# A minibinder interface with bacteriophage lambda protein D

The target is bacteriophage lambda head decoration protein D.

Target sequence: MTTALLNGRWAYRSFHHAPIVIVDGQVAGTPELAQPWSPPGVLDATTDAGGRVTGTLTFGPGIALKVDGHVRAASETAPASIELVGAGLGSVNRIKGYFVPGSDHVVGTILCVANDLLKLPNGTVGPFVLHPQKAA

Starting binder sequence: DEFLRFFARKLYDKFKEFKKENPGEDVIEKFLEYLNPSEEAEEILEKILEVLNGDDPDDEEEVDEKIKEAIEKVQ

Backbone model:
């Protein structure tokens, strides 16, 4: 059922690296991040009949992002996908991924558009994974 | 929890900057508006910020203890 694809509680994990710096067409370096990986997180999400996703991505007490976006249905050439914005605590992040055929995982990338609180470089990016959690 | 301490330290550093630009008794309320948390997260963050508000020590060990105190309030 397409409209229920990103519903309920999902375990979240991601890893990040700073954007590559290019000068005169050549790679000049990539700064190292002080905290390149997320702690374990939980996405609590609701997807409506039109594919609109709303929810909260939580990493600890008081550490949460508001999530809003869409699930796109599978086609002949691509699996079902998600496109979300996670915002809050001085940050804006773009989350884009695909439901992996034959599994219950979503994989993709999270892109930090801005993070003033943690002072992450704009363009900090890396892979994420989501997998369903059962209700306690 | 290493991440919670990392986050709380970044929150503290930003809060210190924010207090310089927004002096007054309502600084916690204004900072929470900047953070724009959910209602549930707001209550937790307010407790953290109440511990973090006050004298800002220069000694890193005293800062670390202040951060630990704030975290204990919400665990």
């Amino acid at each position: 059922m397409t409209t229920a694809l990103l519903n309920g509680r999902w375990a979240y994990r991601s890893f990040h690296h700073a954007p590559i710096v290019i000068v005169d067409g050549q790679v000049a370096g990539t700064p190292e991040l002080a905290q390149p990986w997320s702690p374990p997180g939980v996405l609590d999400a609701t997807t409506d009949a039109g594919g609109r996703v709303t929810g909260t991505l939580t990493f600890g007490p008081g550490i949460a992002l508001k999530v809003d976006g869409h699930v796109r249905a599978a086609s002949e050439t691509a699996p079902a996908s998600i496109e979300l914005v996670g915002a809050g605590l001085g940050s804006v992040n773009r989350i884009k991924g695909y439901f992996v055929p034959g599994s219950d995982h979503v994989v993709g990338t999270i892109l930090c558009v801005a993070n003033d609180l943690l002072k992450l470089p704009n363009g900090t990016v890396g892979p994420f994974v989501l997998h369903p959690q059962k209700a306690a | 929890d290493e991440f919670l301490r990392f986050f709380a330290r970044k929150l503290y550093d930003k809060f210190k900057e924010f207090k310089k630009e927004n002096p007054g008794e309502d600084v916690i309320e204004k900072f929470l508006e900047y953070l724009n948390p959910s209602e549930e997260a707001e209550e937790i963050l307010e407790k953290i910020l109440e511990v973090l508000n006050g004298d800002d020590p220069d000694d890193e060990e005293e800062v670390d203890e202040k951060i630990k105190e704030a975290i204990e309030k919400v665990q």

All structures and binding outcomes here are computed predictions, with no experimental measurement behind them.

## Helix 3 and the L35 region

The first mutant combines E25D, in a binder loop, with I48Y, in helix 3. Neither original residue contacts the target consistently. Predicted binding improves over the starting design, and both substitutions are kept. Y48 hydrogen-bonds to the backbone of target P61, while D25 makes no lasting contact and binder L11 eases away from target L117. The tyrosine's reach and hydroxyl probably explain the gain, although the substitutions are not tested separately.

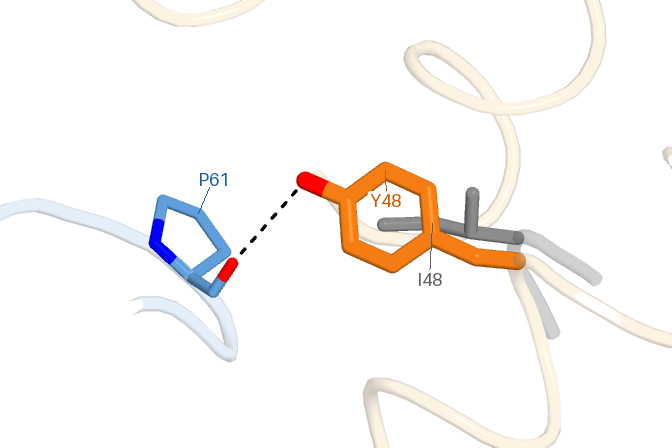
I48Y beside target P61, with the old side chain gray, the new one orange and the target blue. Throughout, dashed lines are the polar contacts of just the one model drawn; a bond that most other predictions lack is treated as absent in the text.

Binder L35, in helix 2, rests against target L89 and shares a backbone hydrogen bond with it, while V74, in helix 4, meets target P61. If L35V and V74A are introduced, the predicted result is severe impairment. No reliable bound arrangement emerges. Valine branches close to the backbone and may disturb the pairing with L89, while alanine shortens the reach toward P61.

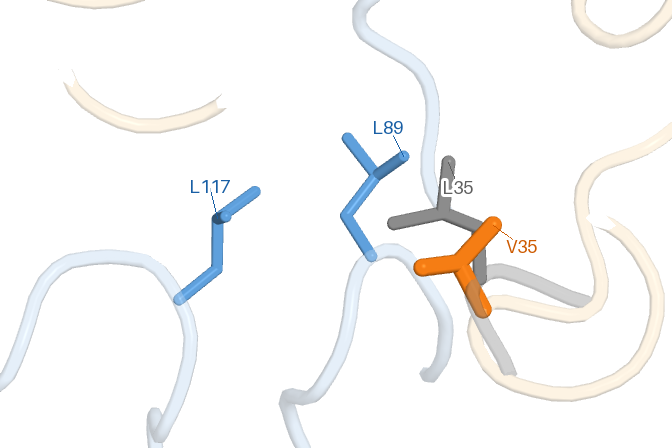
L35V overlaid on the earlier design's pose, with target L89 and L117.

Next come L11F and L45D, replacing a helix 1 leucine that grazes target L117 and a helix 3 leucine that lies against target G62. Modelled affinity drops steeply, and the binder cannot be placed with confidence. A plausible cause is the cost of burying aspartate's charge where a hydrocarbon side chain covered the glycine.

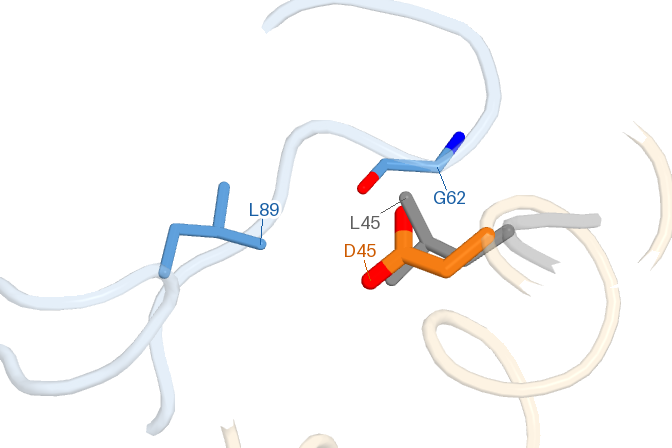
L45D overlaid on the earlier design's pose, with target G62 and L89.

L11F returns with F6T, which removes a helix 1 ring contacting target Q35 and L118. This mutant is predicted to be a poorer binder than the best design so far. F11 settles against target L117, but T6 has no stable contact, so the lost ring may outweigh the added one. The milder decline also suggests that L45D did much of the preceding damage.

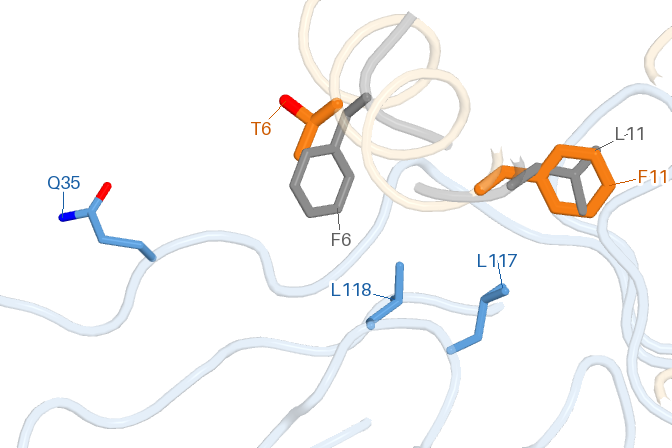
F6T and L11F with target Q35, L117 and L118.

L35N and V74I revisit the binder positions that meet target L89 and P61, respectively. The modelled complex appears far less stable than that of the best design so far, and its geometry is uncertain. Isoleucine preserves the nonpolar character of position 74, so the likelier problem is a polar asparagine facing the target's leucine.

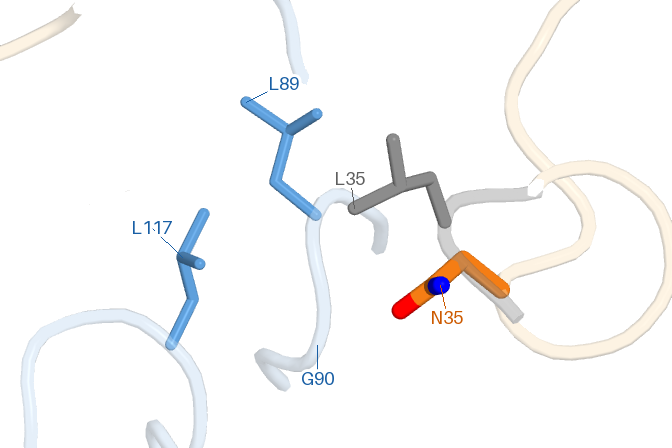
L35N overlaid on the earlier design's pose, with target L89, G90 and L117.

L35A changes the partner of target L89 again, now with N36L, at a loop residue that hydrogen-bonds to target K66. Affinity is expected to fall. A35 retains both the backbone bond and the nonpolar contact with L89, so leucine is not essential to that pairing. L36, whose side chain cannot hydrogen-bond, only brushes target G88, and binder L45 leaves target G62. The lost K66 bond may account for part of the decline.

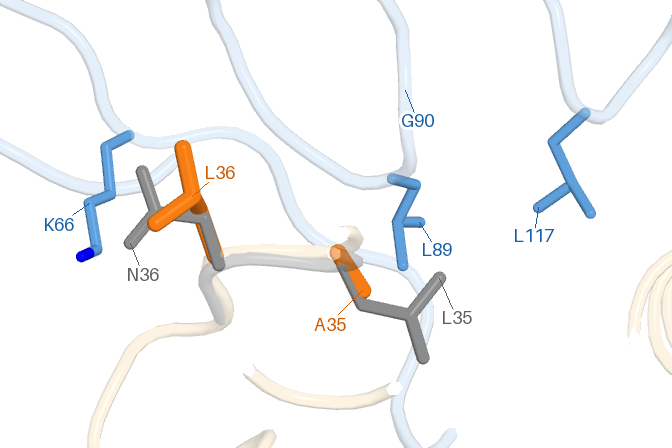
L35A and N36L with target K66, L89, G90 and L117.

## Helix 1 and the supporting scaffold

F7Y adds a hydroxyl to a helix 1 ring seated on target I63 and L89, and V74A trims the binder's contact with target P61. Predicted binding weakens relative to the best design so far. Y7 keeps its neighbors and also reaches target L117, but A74 disengages. Binder F6 loses target L118, and binder N36 loses its bond to target K66. The hydroxyl may suit this nonpolar patch poorly, though V74A could also contribute.

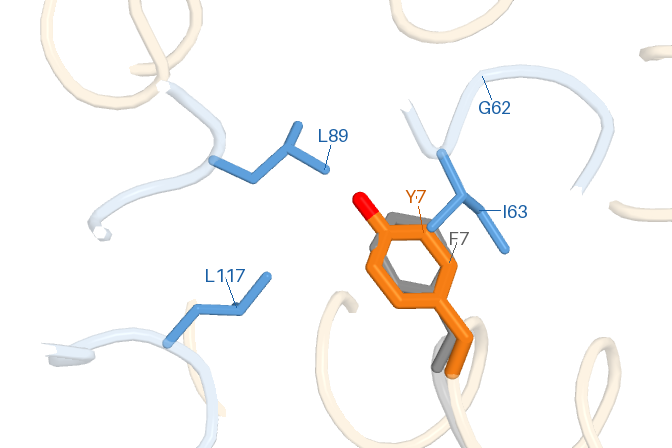
F7Y with target G62, I63, L89 and L117.

A8L, in helix 1, and D58L, in a loop, alter binder residues with no persistent target contact. The predicted verdict is improvement, and both are carried forward. Neither leucine engages the target. Binder L11 regains target L117 and Y48 leans onto target P61, while binder F6 and V74 give up target L118 and P61, respectively. A change in the binder's internal packing is possible, but the contacts do not explain the gain.

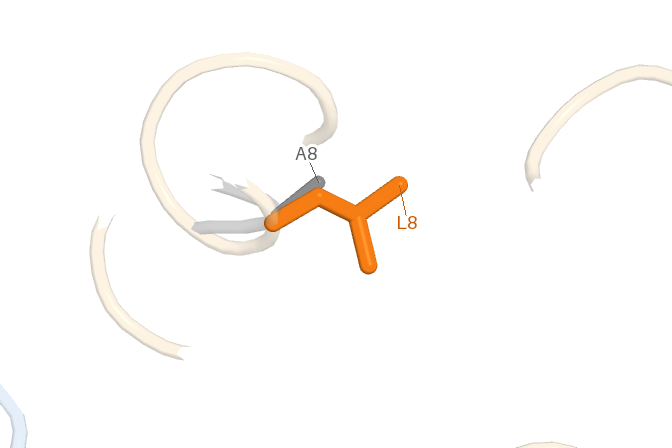
A8L, with no target residue near enough to be drawn.

F6V and F7L remove neighboring binder rings, the first touching target Q35 and the second spanning target I63, L89 and L117. Computed affinity declines sharply. V6 detaches, and L7 meets target I63 and L118 but misses L89 and L117. Binder F3 also loses I63. New contacts from binder L4 to I63 and from binder L45 to L89 do not compensate, suggesting that this surface favors broad aromatic side chains.

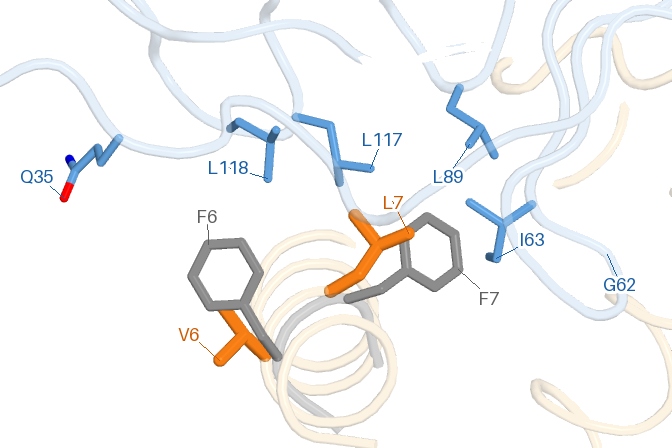
F7L and F6V with target Q35, G62, I63, L89, L117 and L118.

## The loop before helix 3 and outlying positions

S38V replaces a binder loop serine that skims target K66, and A41D replaces a helix 3 alanine against target G62. The mutant is predicted to bind better and becomes the best design so far. V38 lies against target A64 and K66, D41 stays on G62, and binder L4 gains target P61. Valine plausibly helps by covering the alanine and the hydrocarbon stem of the lysine, although its effect is not separated from that of A41D.

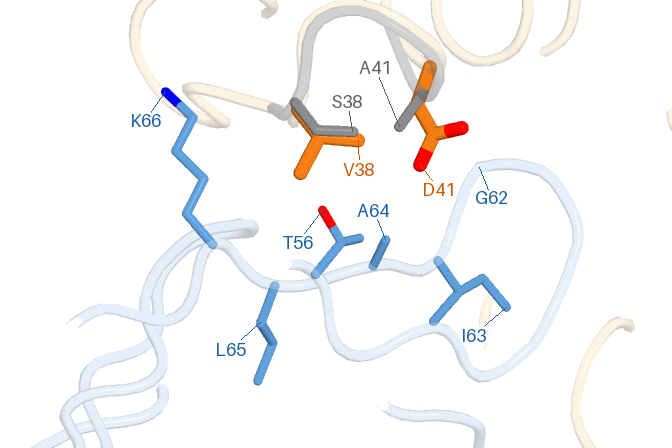
S38V and A41D with target T56, G62, I63, A64, L65 and K66.

N53M, in a binder loop, and V63I, in helix 4, affect residues without sustained target contact. The modelled complex appears about as stable as before, and neither is retained. Both new side chains stay clear of the target, which probably explains the small effect, although binder Y48 no longer leans on target P61.

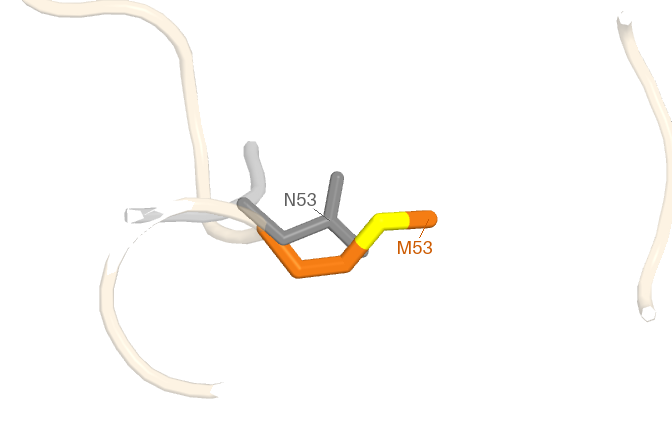
N53M, with no target residue near enough to be drawn.

## The polar edge and its neighbors

In helix 1, E2S changes a residue with no regular target contact, and K10A shortens a lysine lying along target L118. With both present, affinity is expected to fall greatly. The prediction gives no dependable placement for the binder. Losing the lysine's stem or altering the start of the helix could matter, but there are no contacts from which to judge.

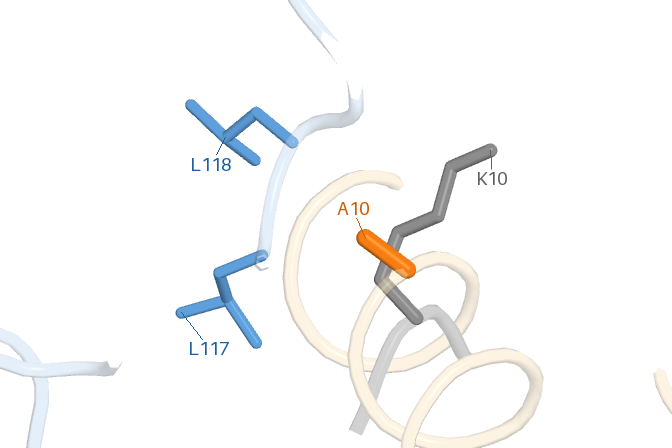
K10A with target L117 and L118.

E17D shortens a helix 1 glutamate that forms a salt bridge with target K119, and Y34N replaces a helix 2 tyrosine hydrogen-bonded to target D116. Predicted binding is greatly weakened. Neither new residue holds a contact, and the links from binder K14 to target D116 and from binder N36 to target K66 also disappear. Both replacements remain polar, so insufficient reach is the likely fault.

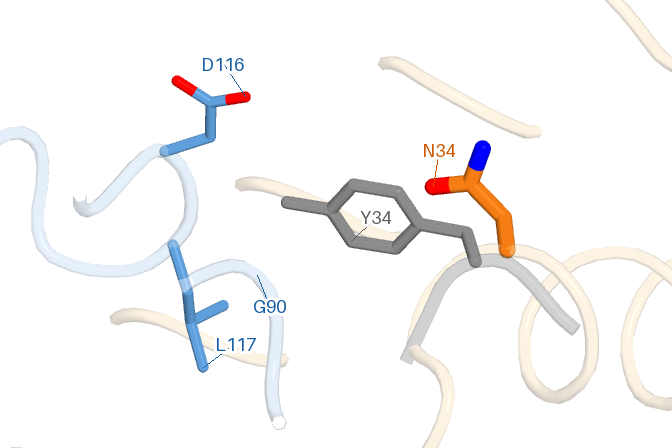
Y34N with target G90, D116 and L117.

K10A, at the binder's contact with target L118, is now paired with D41S, at its contact with target G62. The prediction is essentially no change, and the pair is not adopted. A10 lightly touches target L117 and L118, and S41 remains on G62. Binder V38 gains target L65, while binder L4 and N36 lose target P61 and K66, respectively. K10A is thus tolerable here, which points to E2S, or that combination, as the cause of the earlier collapse.

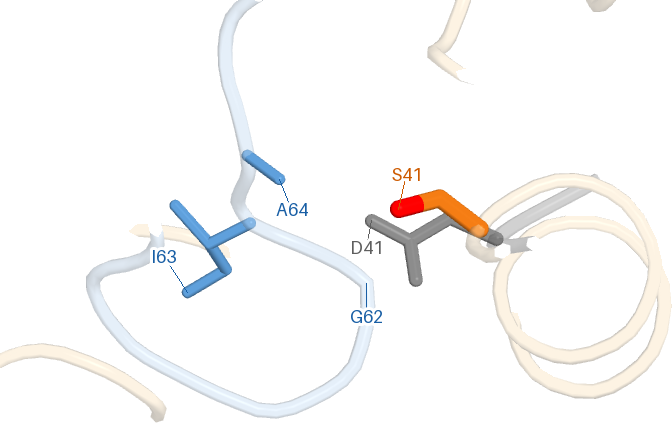
D41S with target G62, I63 and A64.

N36Y replaces the binder's hydrogen-bond partner for target K66, and I44T alters a helix 3 residue against target G62. Modelled affinity drops substantially. The binder shifts, leaving Y36 only skimming target G88 and L89, and T44 scarcely reaching G62. Binder L4 loses target P61, and binder E17 loses its salt bridge to target K119. A bulky loop residue and a smaller, more polar helix residue may together unseat the interface.

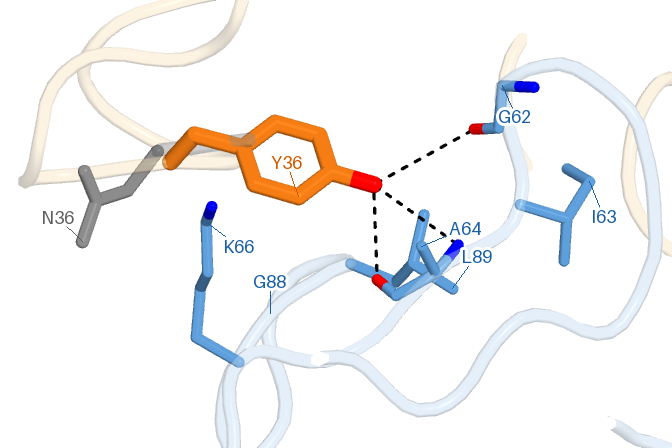
N36Y with target G62, I63, A64, K66, G88 and L89.

Binder F3 covers target P39 and I63, while E17, farther along helix 1, pairs with target K119. With F3V and E17H, the mutant is predicted to be a much poorer binder, and no credible docking is found. Valine offers less surface than the ring, and histidine lacks the negative charge, so both ends of the helix probably lose their hold.

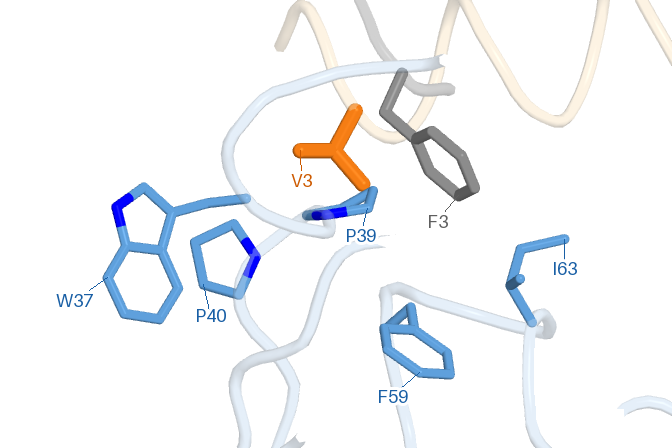
F3V with target W37, P39, P40, F59 and I63.

K10S removes the binder lysine along target L118, and K14Y replaces one that forms a salt bridge with target D116 and rests on target L117. The modelled complex appears far less stable, with no trustworthy bound geometry. Since position 10 can tolerate alanine, the lost charge at position 14 is the stronger suspect, though serine may also weaken the helix.

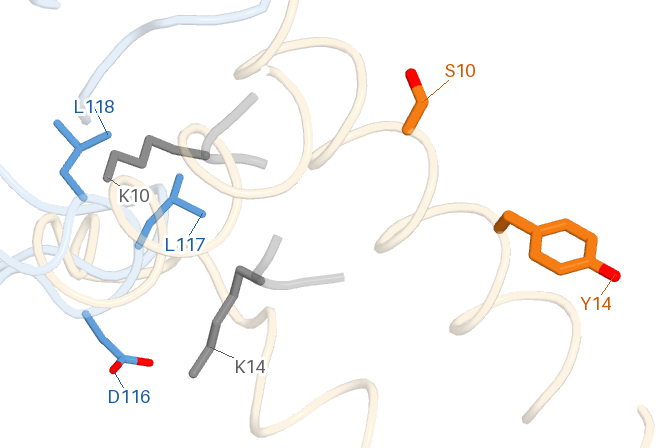
K14Y and K10S overlaid on the earlier design's pose, with target D116, L117 and L118.

## The interface as a whole

The best design overall carries A8L, E25D, S38V, A41D, I48Y and D58L, and is predicted to bind far better than the starting design, with a confidently modelled interface.

Final binder sequence: DEFLRFFLRKLYDKFKEFKKENPGDDVIEKFLEYLNPVEEDEEILEKYLEVLNGDDPLDEEEVDEKIKEAIEKVQ

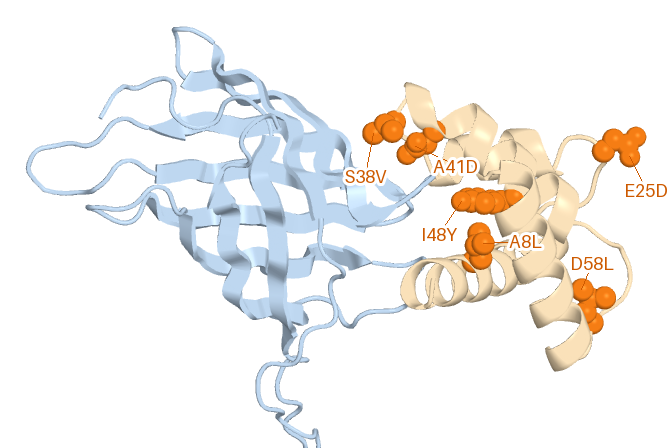
The final complex, with the target pale blue, the binder pale orange and side chains that differ from the start as orange spheres.

The predictions favor a broad nonpolar face on helix 1, with phenylalanines at binder positions 3, 6 and 7 and leucines at 4 and 11 covering target P39, P61, I63, L89, L117 and L118. They also favor binder L35 paired with target L89, V38 against target A64 and K66, I44 and L45 over target G62, and Y48 bonded to the backbone of target P61. At the polar edge, the preferred side chains combine suitable chemistry with the right reach: binder K14 and Y34 for target D116, E17 for target K119, and N36 for target K66.

Binder positions 10 and 41 appear more permissive. Because every mutant carries paired substitutions, individual assignments remain inferences, but the predictions disfavor shrinking the aromatic rings, shortening or neutralizing the polar partners, and placing valine or asparagine at position 35, a bulky residue at 36 or a negative charge at 45.